Student: The target is an ankyrin repeat domain-containing protein from Bacteroidota, and the binder is a nanobody.

Target sequence: MLQYPPKILMAFGETFEDNEKIQNWLLKNGYPELAALSSAIRGSEEAVKWLIANRFPHLAVLDGAIDNDPKAYAWLKKNDMDFLITFAEACNNKLPALKLLAENKLDIFVHLAQKIIKFRDNKTFDYHKIHF

Starting nanobody: QVQLQESGGGLVEAGGSLRLSCLGSGLTDIINHMGWFRQAPGKEREFVASIRLSTGATNYADSVKGRFTISRDNAKNTVYLQMSSLKPEDTAVYYCAGEIRKTVTVWGQGTQVTVSS

Modelled complex:
């Protein structure tokens, strides 16, 4: 995730505000994996399957870690993906992870984590099946 | 396989209090959202309250805000619903629910709450 331009990461963040136009733009403009990751975080199992099938298993596992799945964290640790561990912890509102991102001048990822926290904290089991 | 078991239902007078418990067993590590729903006779099942287990964030139906409190004990794999200022319209079967990785909602068997006037 560190490789994406800041403007693309900002667009990815906007997808958590129910911005279907930005979601579709990411999908059509060379960032289908970020569109799929957004859909997965927002509840789409189809998007998780797409990430795995299209060589983005680390993003599918990141979504699992954002769901606080211990097996997802174990997989990331085994594969030396410390940034994704920190980002997933930040998305679970872990203050040490949020501070670590801010201290390393990764404020864009603090912003992304805060959008994901807001989305996931307000979930009420009314799952709109978000199509990818 | 995840199983959810509710307890703590019963008969209570209007204005009274009850505490429901929902015990999870099995592969509960894959559940990060839990909640309570209720169903009165002849009505559809309706949302009551939910909690995100990793952050503790809560949500409530408008009809129960200020009267009901959802909480968790992650060490015991248990979620609670503290019900106060109970009304006859709160009479229902109360179900615990858990979300498994977007794919399946797991339901408990239900516990009856009856509020007499």
């Amino acid at each position: 995730m560190l490789q994406y331009p800041p403007k693309i990461l900002m667009a990815f963040g906007e997808t958590f505000e129910d911005n279907e136009k930005i979601q579709n733009w990411l999908l059509k403009n060379g960032y289908p994996e970020l569109a799929a990751l957004s859909s997965a975080i927002r509840g789409s199992e189809e998007a998780v399957k797409w990430l795995i099938a299209n060589r983005f298993p680390h993003l599918a596992v990141l979504d699992g870690a954002i769901d606080n799945d211990p097996k997802a964290y174990a997989w990331l640790k085994k594969n030396d993906m410390d940034f994704l561990i920190t980002f997933a912890e930040a998305c679970n509102n872990k203050l040490p992870a949020l501070k670590l991102l801010a201290e390393n001048k990764l404020d864009i990822f603090v912003h992304l984590a805060q959008k994901i926290i807001k989305f996931r904290d307000n979930k009420t089991f009314d799952y709109h099946k978000i199509h990818f | 396989q995840v199983q959810l078991q509710e307890s703590g239902g019963g008969l209570v007078e209007a204005g009274g209090s009850l505490r429901l418990s929902c015990l999870g067993s099995g592969l509960t590590d894959i559940i990060n959202h839990m909640g309570w729903f209720r169903q009165a006779p002849g009505k559809e099942r309706e949302f009551v309250a939910s909690i995100r287990l990793s952050t503790g964030a809560t949500n409530y139906a408008d009809s129960v805000k200020g009267r009901f409190t959802i909480s968790r004990d992650n060490a015991k794999n248990t979620v609670y619903l503290q019900m106060s200022s109970l009304k006859p319209e709160d009479t229902a079967v109360y179900y615990c629910a858990g979300e498994i990785r977007k794919t399946v909602t797991v339901w408990g068997q239900g516990t009856q709450v009856t509020v007499s006037s």

With each chain numbered sequentially, how does the nanobody sit?

Tutor: Every structure and effect here is a prediction, with no binding measurements behind it. CDR1 lies against the target's Asp67, Pro70 and Arg120, while CDR2 gathers around its Asn92 and Asp121. CDR3 forms salt bridges with the target's Asp63, Asp67, Asp69 and Lys123. The nanobody's framework residues Phe37 and Phe47 touch target Phe125 and Thr124, respectively.

Student: What does K102R do in CDR3?

Tutor: Lys102 pairs with the target's Asp63 and Asp67, hydrogen-bonds to its Ala40 backbone and touches Gly43, close to the like-charged Arg120. With arginine, predicted affinity decreases sharply. The mutant has no reliable pose. Since the charge is retained, the broader arginine tip may be what fits poorly.

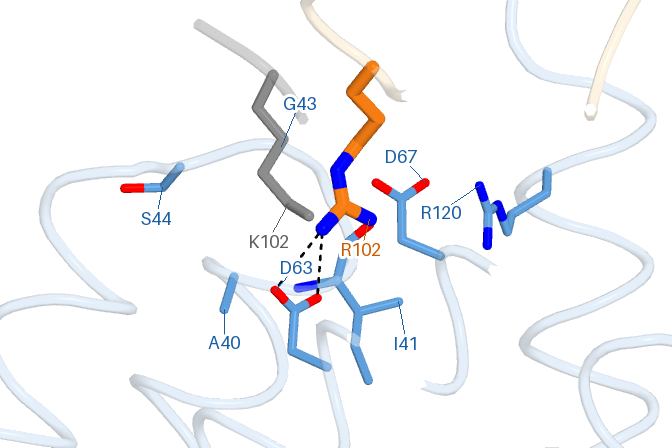
K102R, with the old side chain gray, the new one orange, and target residues including Asp63 and Asp67 blue. These views use one predicted model apiece and draw its polar contacts as dashes; the description keeps to bonds found in a majority of the models.

Student: And R101Y next door?

Tutor: Arg101 makes a salt bridge with the target's Asp69. This mutant ranks far worse. Its placement is uncertain, but tyrosine cannot supply that charge pairing, and its ring may be hard to accommodate.

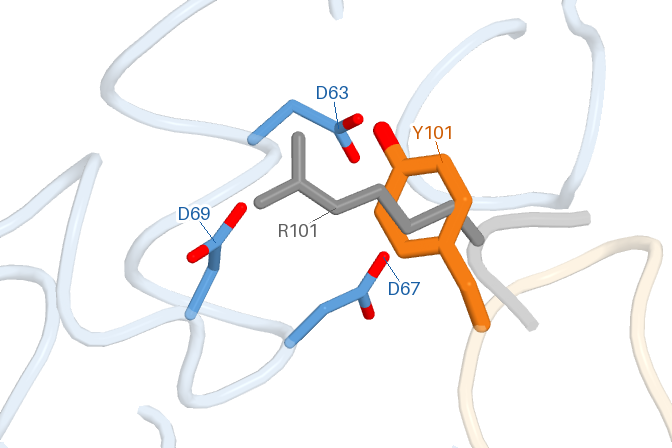
R101Y beside target Asp63, Asp67 and Asp69.

Student: What about S54Y in CDR2?

Tutor: Ser54 touches the target's Asn68 and hydrogen-bonds to its Asn92. Tyrosine is expected to reduce affinity greatly. No dependable pose emerges, so crowding between the asparagines is only a guess.

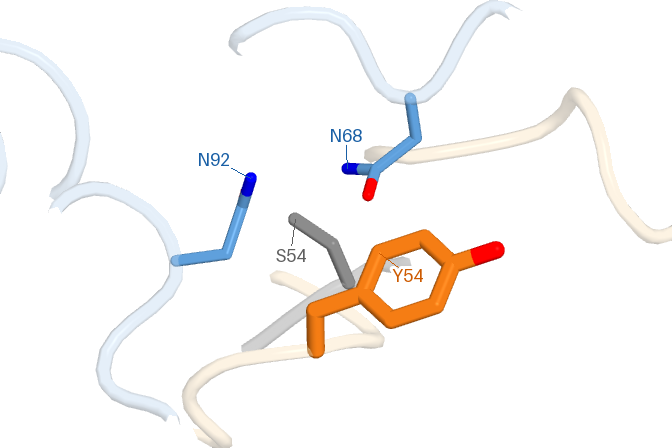
S54Y with target Asn68 and Asn92.

Student: How does E99F fare?

Tutor: Glu99, in CDR3, pairs with the target's Lys123 and rests against its Tyr127. Predicted binding is much reduced. The new contacts are unclear, though an aromatic ring apparently cannot make up for losing the carboxylate.

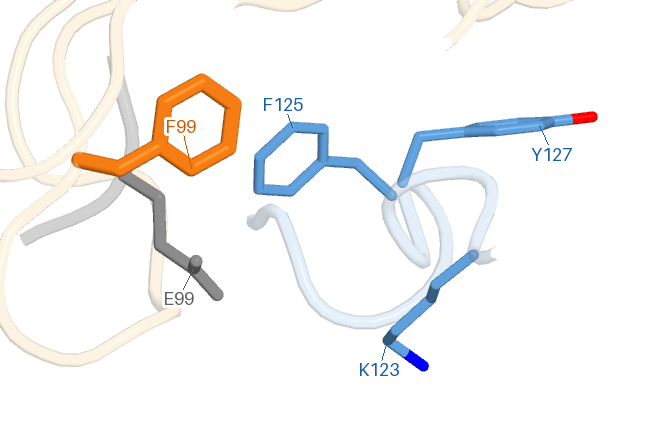
E99F near target Lys123, Phe125 and Tyr127.

Student: What happens with R52K?

Tutor: From CDR2, Arg52 hydrogen-bonds to the target's Asn92 and its Ile66 and Cys91 backbones, lies along Arg120 and forms a salt bridge with Asp121. Lysine ranks far worse. The complex cannot be placed with confidence; probably a single amino group cannot replace arginine's spread of hydrogen-bond donors.

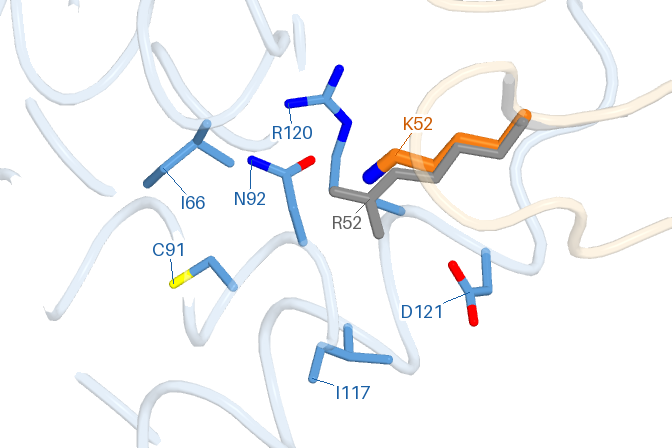
R52K laid onto the earlier pose, among target Ile66, Cys91, Asn92, Arg120 and Asp121.

Student: And H33A in CDR1?

Tutor: His33 hydrogen-bonds to the target's Arg120 backbone and touches its Lys123 and Phe125. Predicted affinity increases greatly, making this the best design so far. Ala33 only grazes target Thr124 and Phe125, but the nanobody shifts. Its Asp29 backbone now bonds to target Asn68, Ile30 takes over from Asp29 against target Pro70, and Arg52 bonds to the target's Arg120 backbone. The nanobody's Asn32 and Phe47 lose some packing. Removing the ring plausibly lets the whole surface settle better.

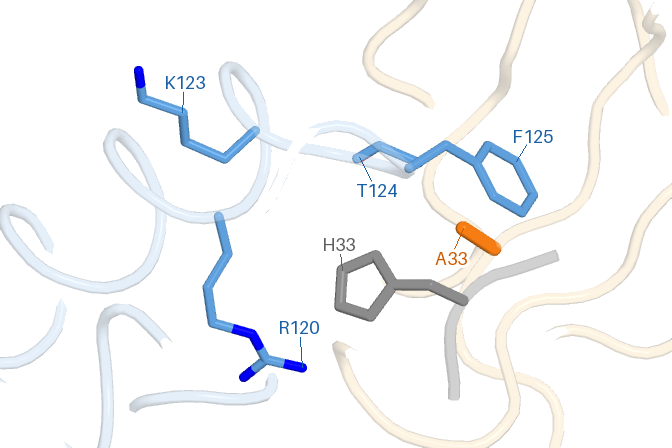
H33A with target Arg120, Lys123, Thr124 and Phe125.

Student: Carrying H33A forward, what does K102H do?

Tutor: Lys102 still pairs with the target's Asp63 and Asp67, and touches its Ile41, Gly43 and Tyr127. Histidine is expected to reduce affinity severely. There is no trustworthy pose, but a shorter, mostly neutral side chain seems ill suited to those aspartates.

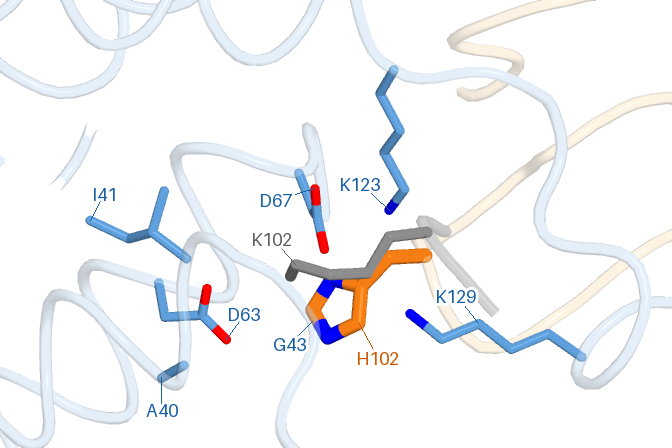
K102H near target Ile41, Gly43, Asp63 and Asp67.

Student: What about R52Y?

Tutor: Arg52 now lies against the target's Arg120 and Asp121, hydrogen-bonding to the Arg120 backbone and Thr124. The mutant ranks far below H33A alone. Tyrosine touches the same residues and bonds to target Arg120, while the nanobody's Lys102 loses its Ile41 contact and Asp67 salt bridge on the target. Given the lysine result too, position 52 may need both arginine's charge and its shape.

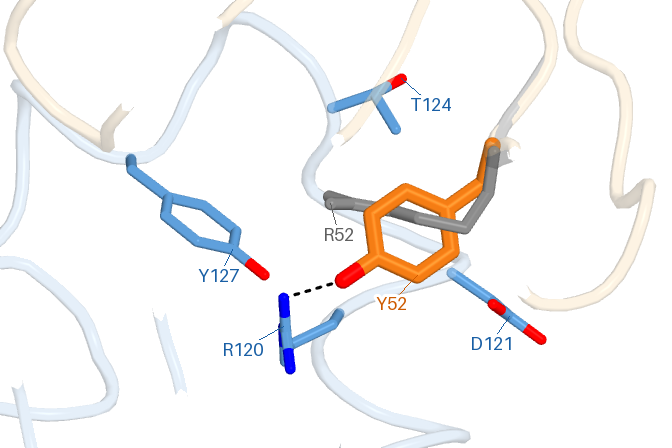
R52Y against target Arg120, Asp121 and Thr124.

Student: What is the effect of K102L?

Tutor: It replaces the lysine that bridges the target's Asp63 and Asp67. Predicted binding is greatly reduced. Where leucine would sit is unresolved, but a purely hydrocarbon side chain would presumably leave those acidic groups without a partner.

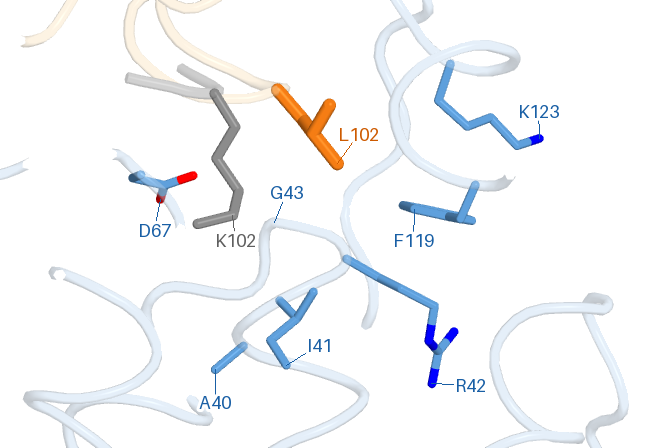
K102L near target Ala40, Ile41, Gly43 and Asp67.

Student: How about T103H in CDR3?

Tutor: Thr103 only brushes the target's Glu45. Predicted binding is improved, and H33A/T103H becomes the best design so far. Histidine rests against Glu45 and hydrogen-bonds to the target's Gly43 backbone, so its extra reach probably helps. Elsewhere, the nanobody's Asn32 bonds to target Asn68 and Arg101 settles against target Asp69, although Lys102 gives up its contact with target Ile41 and its salt bridge to Asp67.

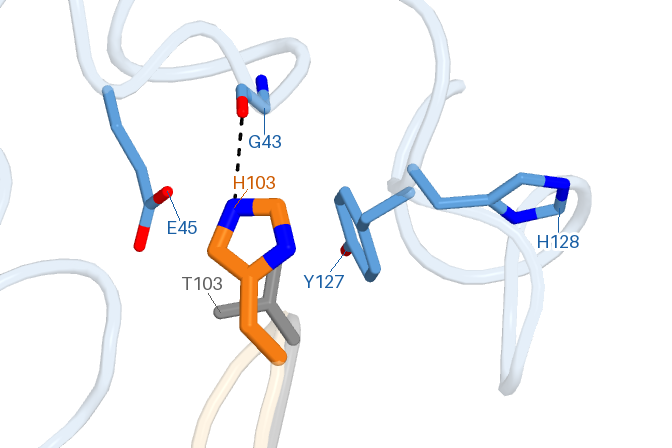
T103H with target Gly43, Glu45, Tyr127 and His128.

Student: And K102L on top of H33A/T103H?

Tutor: Here Lys102 keeps its salt bridge to the target's Asp63, hydrogen-bonds to the Ala40 backbone and lies against target Gly43, Asp67 and Tyr127. The mutant again ranks far worse. It cannot be positioned reliably, but the lysine appears to matter even without the Asp67 salt bridge.

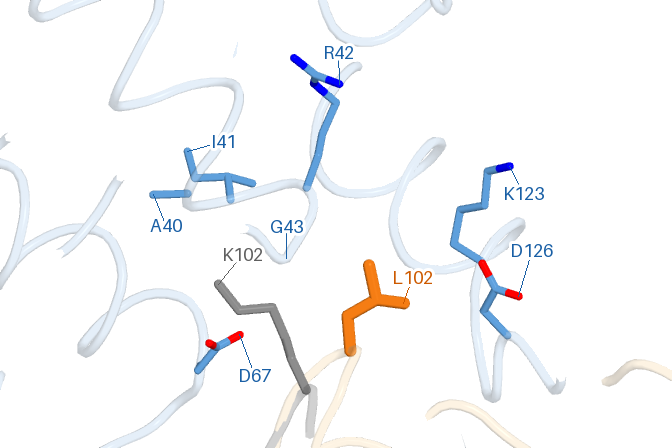
K102L in the H33A/T103H design, near target Ala40, Gly43 and Asp67.

Student: What does S54A do?

Tutor: At this stage, Ser54 meets the target only through a hydrogen bond from its own backbone to target Asn93. Alanine is expected to enhance affinity, so H33A/S54A/T103H is now the best design so far. The backbone bond survives, and the nanobody's Ala33 closes in on target Thr124. Meanwhile, Asn32 loses its hydrogen bond to target Asn68, and Arg52 loses those to target Arg120 and Thr124. These contacts do not clearly explain the gain. Together with the tyrosine result, it suggests that a small side chain suits this position and the hydroxyl is dispensable.

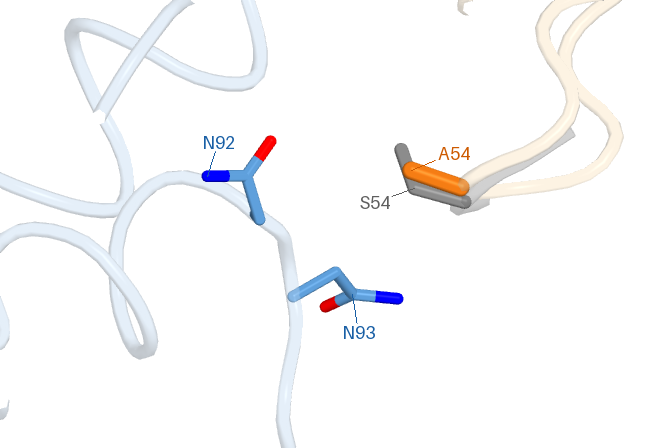
S54A beside target Asn92 and Asn93.

Student: With those three substitutions kept, how does N32D fare?

Tutor: Asn32, in CDR1, hydrogen-bonds to both the backbone and the side chain of the target's Asp67. Predicted affinity decreases steeply. Aspartate finds a salt bridge with target Arg120, and Arg101 gains contact with target Asp67, but the nanobody's Asp29 and Ile30 lose their hold on target Asn68 and Pro70. Swapping a hydrogen-bond donor for a negative charge beside Asp67 probably pushes the loop out of place.

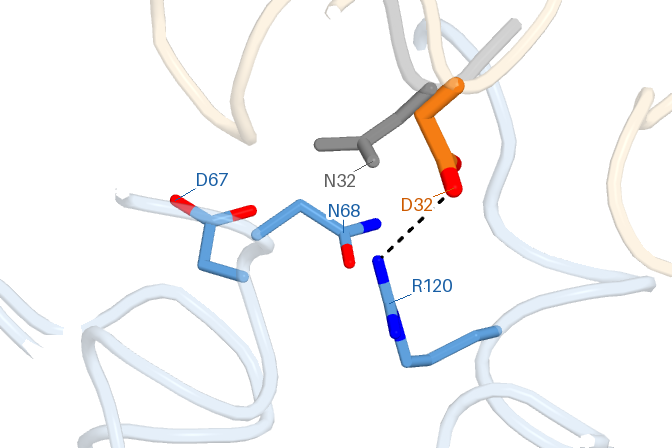
N32D with target Asp67, Asn68 and Arg120.

Student: What about I30T in the same loop?

Tutor: Ile30 rests on the target's Pro70. Predicted binding is essentially unchanged, and isoleucine stays. Threonine touches the same proline, while Arg101 picks up a contact with target Asp67 and Lys102 drops one with target Gly43. Isoleucine and threonine both branch close to the backbone, which may let either cover this spot.

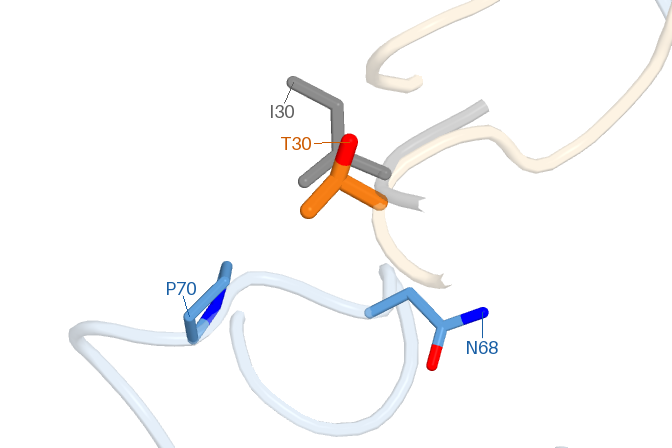
I30T near target Asn68 and Pro70.

Student: What happens with A33W?

Tutor: Ala33 sits against the target's Thr124 and Phe125. Tryptophan ranks far worse than the best design so far. It touches Phe125, and the nanobody's Phe47 and Trp107 gain contacts with target Phe125 and Ile130, respectively. In CDR3, however, Ala97 loses its packing against Phe125, Glu99 loses its hydrogen bond to that residue's backbone, and Lys102 leaves target Tyr127. Like the original histidine, a ring here seems to obstruct a close fit.

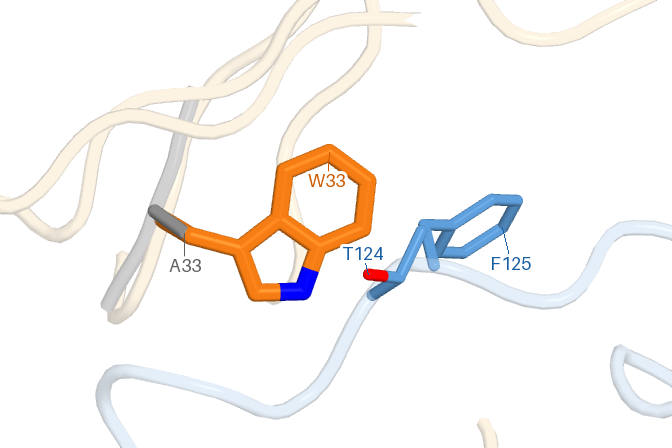
A33W beside target Thr124 and Phe125.

Student: And S50D?

Tutor: Ser50, in CDR2, hydrogen-bonds to the target's Thr124 and touches its Phe125. This substitution is expected to reduce affinity greatly. Aspartate keeps the Phe125 contact but not the hydrogen bond. The nanobody's Phe47 replaces Ala33 against target Thr124, Arg52 bonds to the target's Lys123 backbone, and Asp29 loses its bond to target Asn68. A likely cost is tucking a charge against an aromatic face, where a neutral hydroxyl is more easily tolerated.

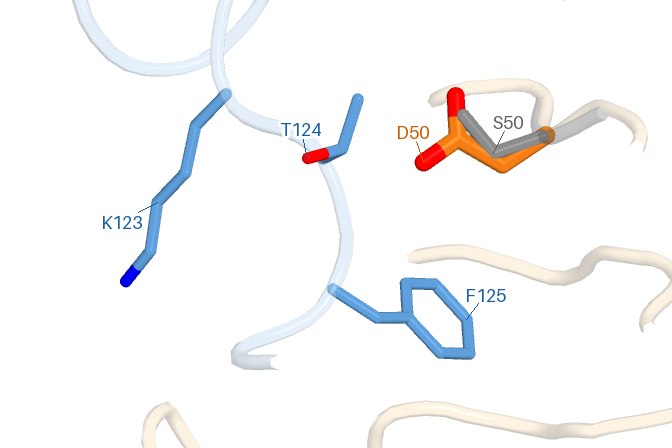
S50D with target Lys123, Thr124 and Phe125.

Student: How does R101G turn out?

Tutor: Arg101 lies against the target's Asp69 and forms a salt bridge with it. Predicted binding is reduced. Glycine only skims target Asp67. Lys102 regains its salt bridge to that aspartate, but Asn32 loses a hydrogen bond to it, and Glu99 loses its bond to the target's Phe125 backbone. Both glycine and tyrosine remove the positive charge, which points to the Asp69 pairing as useful; glycine may also loosen the loop.

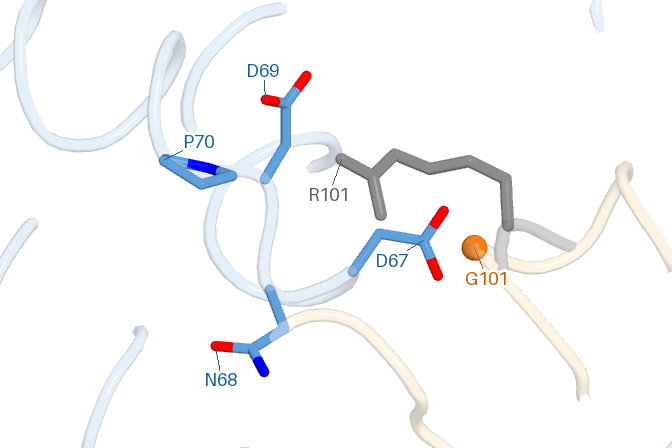
R101G near target Asp67, Asn68, Asp69 and Pro70.

Student: Which design comes out best overall?

Tutor: H33A/S54A/T103H. It ranks far better than the start, and its interface is predicted with confidence.

Final nanobody: QVQLQESGGGLVEAGGSLRLSCLGSGLTDIINAMGWFRQAPGKEREFVASIRLATGATNYADSVKGRFTISRDNAKNTVYLQMSSLKPEDTAVYYCAGEIRKHVTVWGQGTQVTVSS

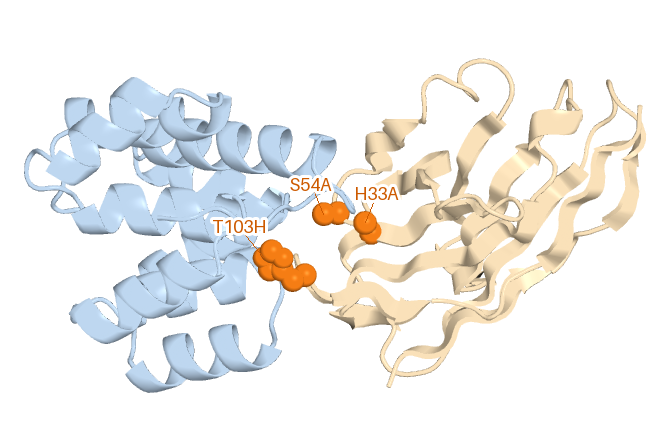
The final complex, with the target pale blue, the nanobody pale orange, and the H33A/S54A/T103H side chains as orange spheres.

Student: So what does this target want from a binder?

Tutor: The predictions favor positive side chains of the right shape facing its aspartates: the nanobody's Lys102 at target Asp63 and Asp67, Arg101 at Asp69, and Arg52 at Asp121. Even exchanging lysine and arginine is disfavored at 52 and 102. They also favor keeping the nanobody's hydrogen bonds, from Asn32 to target Asp67, Ser50 to target Thr124, and Glu99 to the target's Phe125 backbone.

Small residues are preferred at nanobody positions 33 and 54, especially Ala33, which joins Phe37 and Ala97 around target Phe125. Histidine at 103 adds reach toward the target's Gly43 and Glu45, while position 30 accepts isoleucine or threonine. The predictions argue against aromatic rings at 33, 52, 54, 99 and 101, aspartate at 32 or 50, and removing the charge at 101 or 102.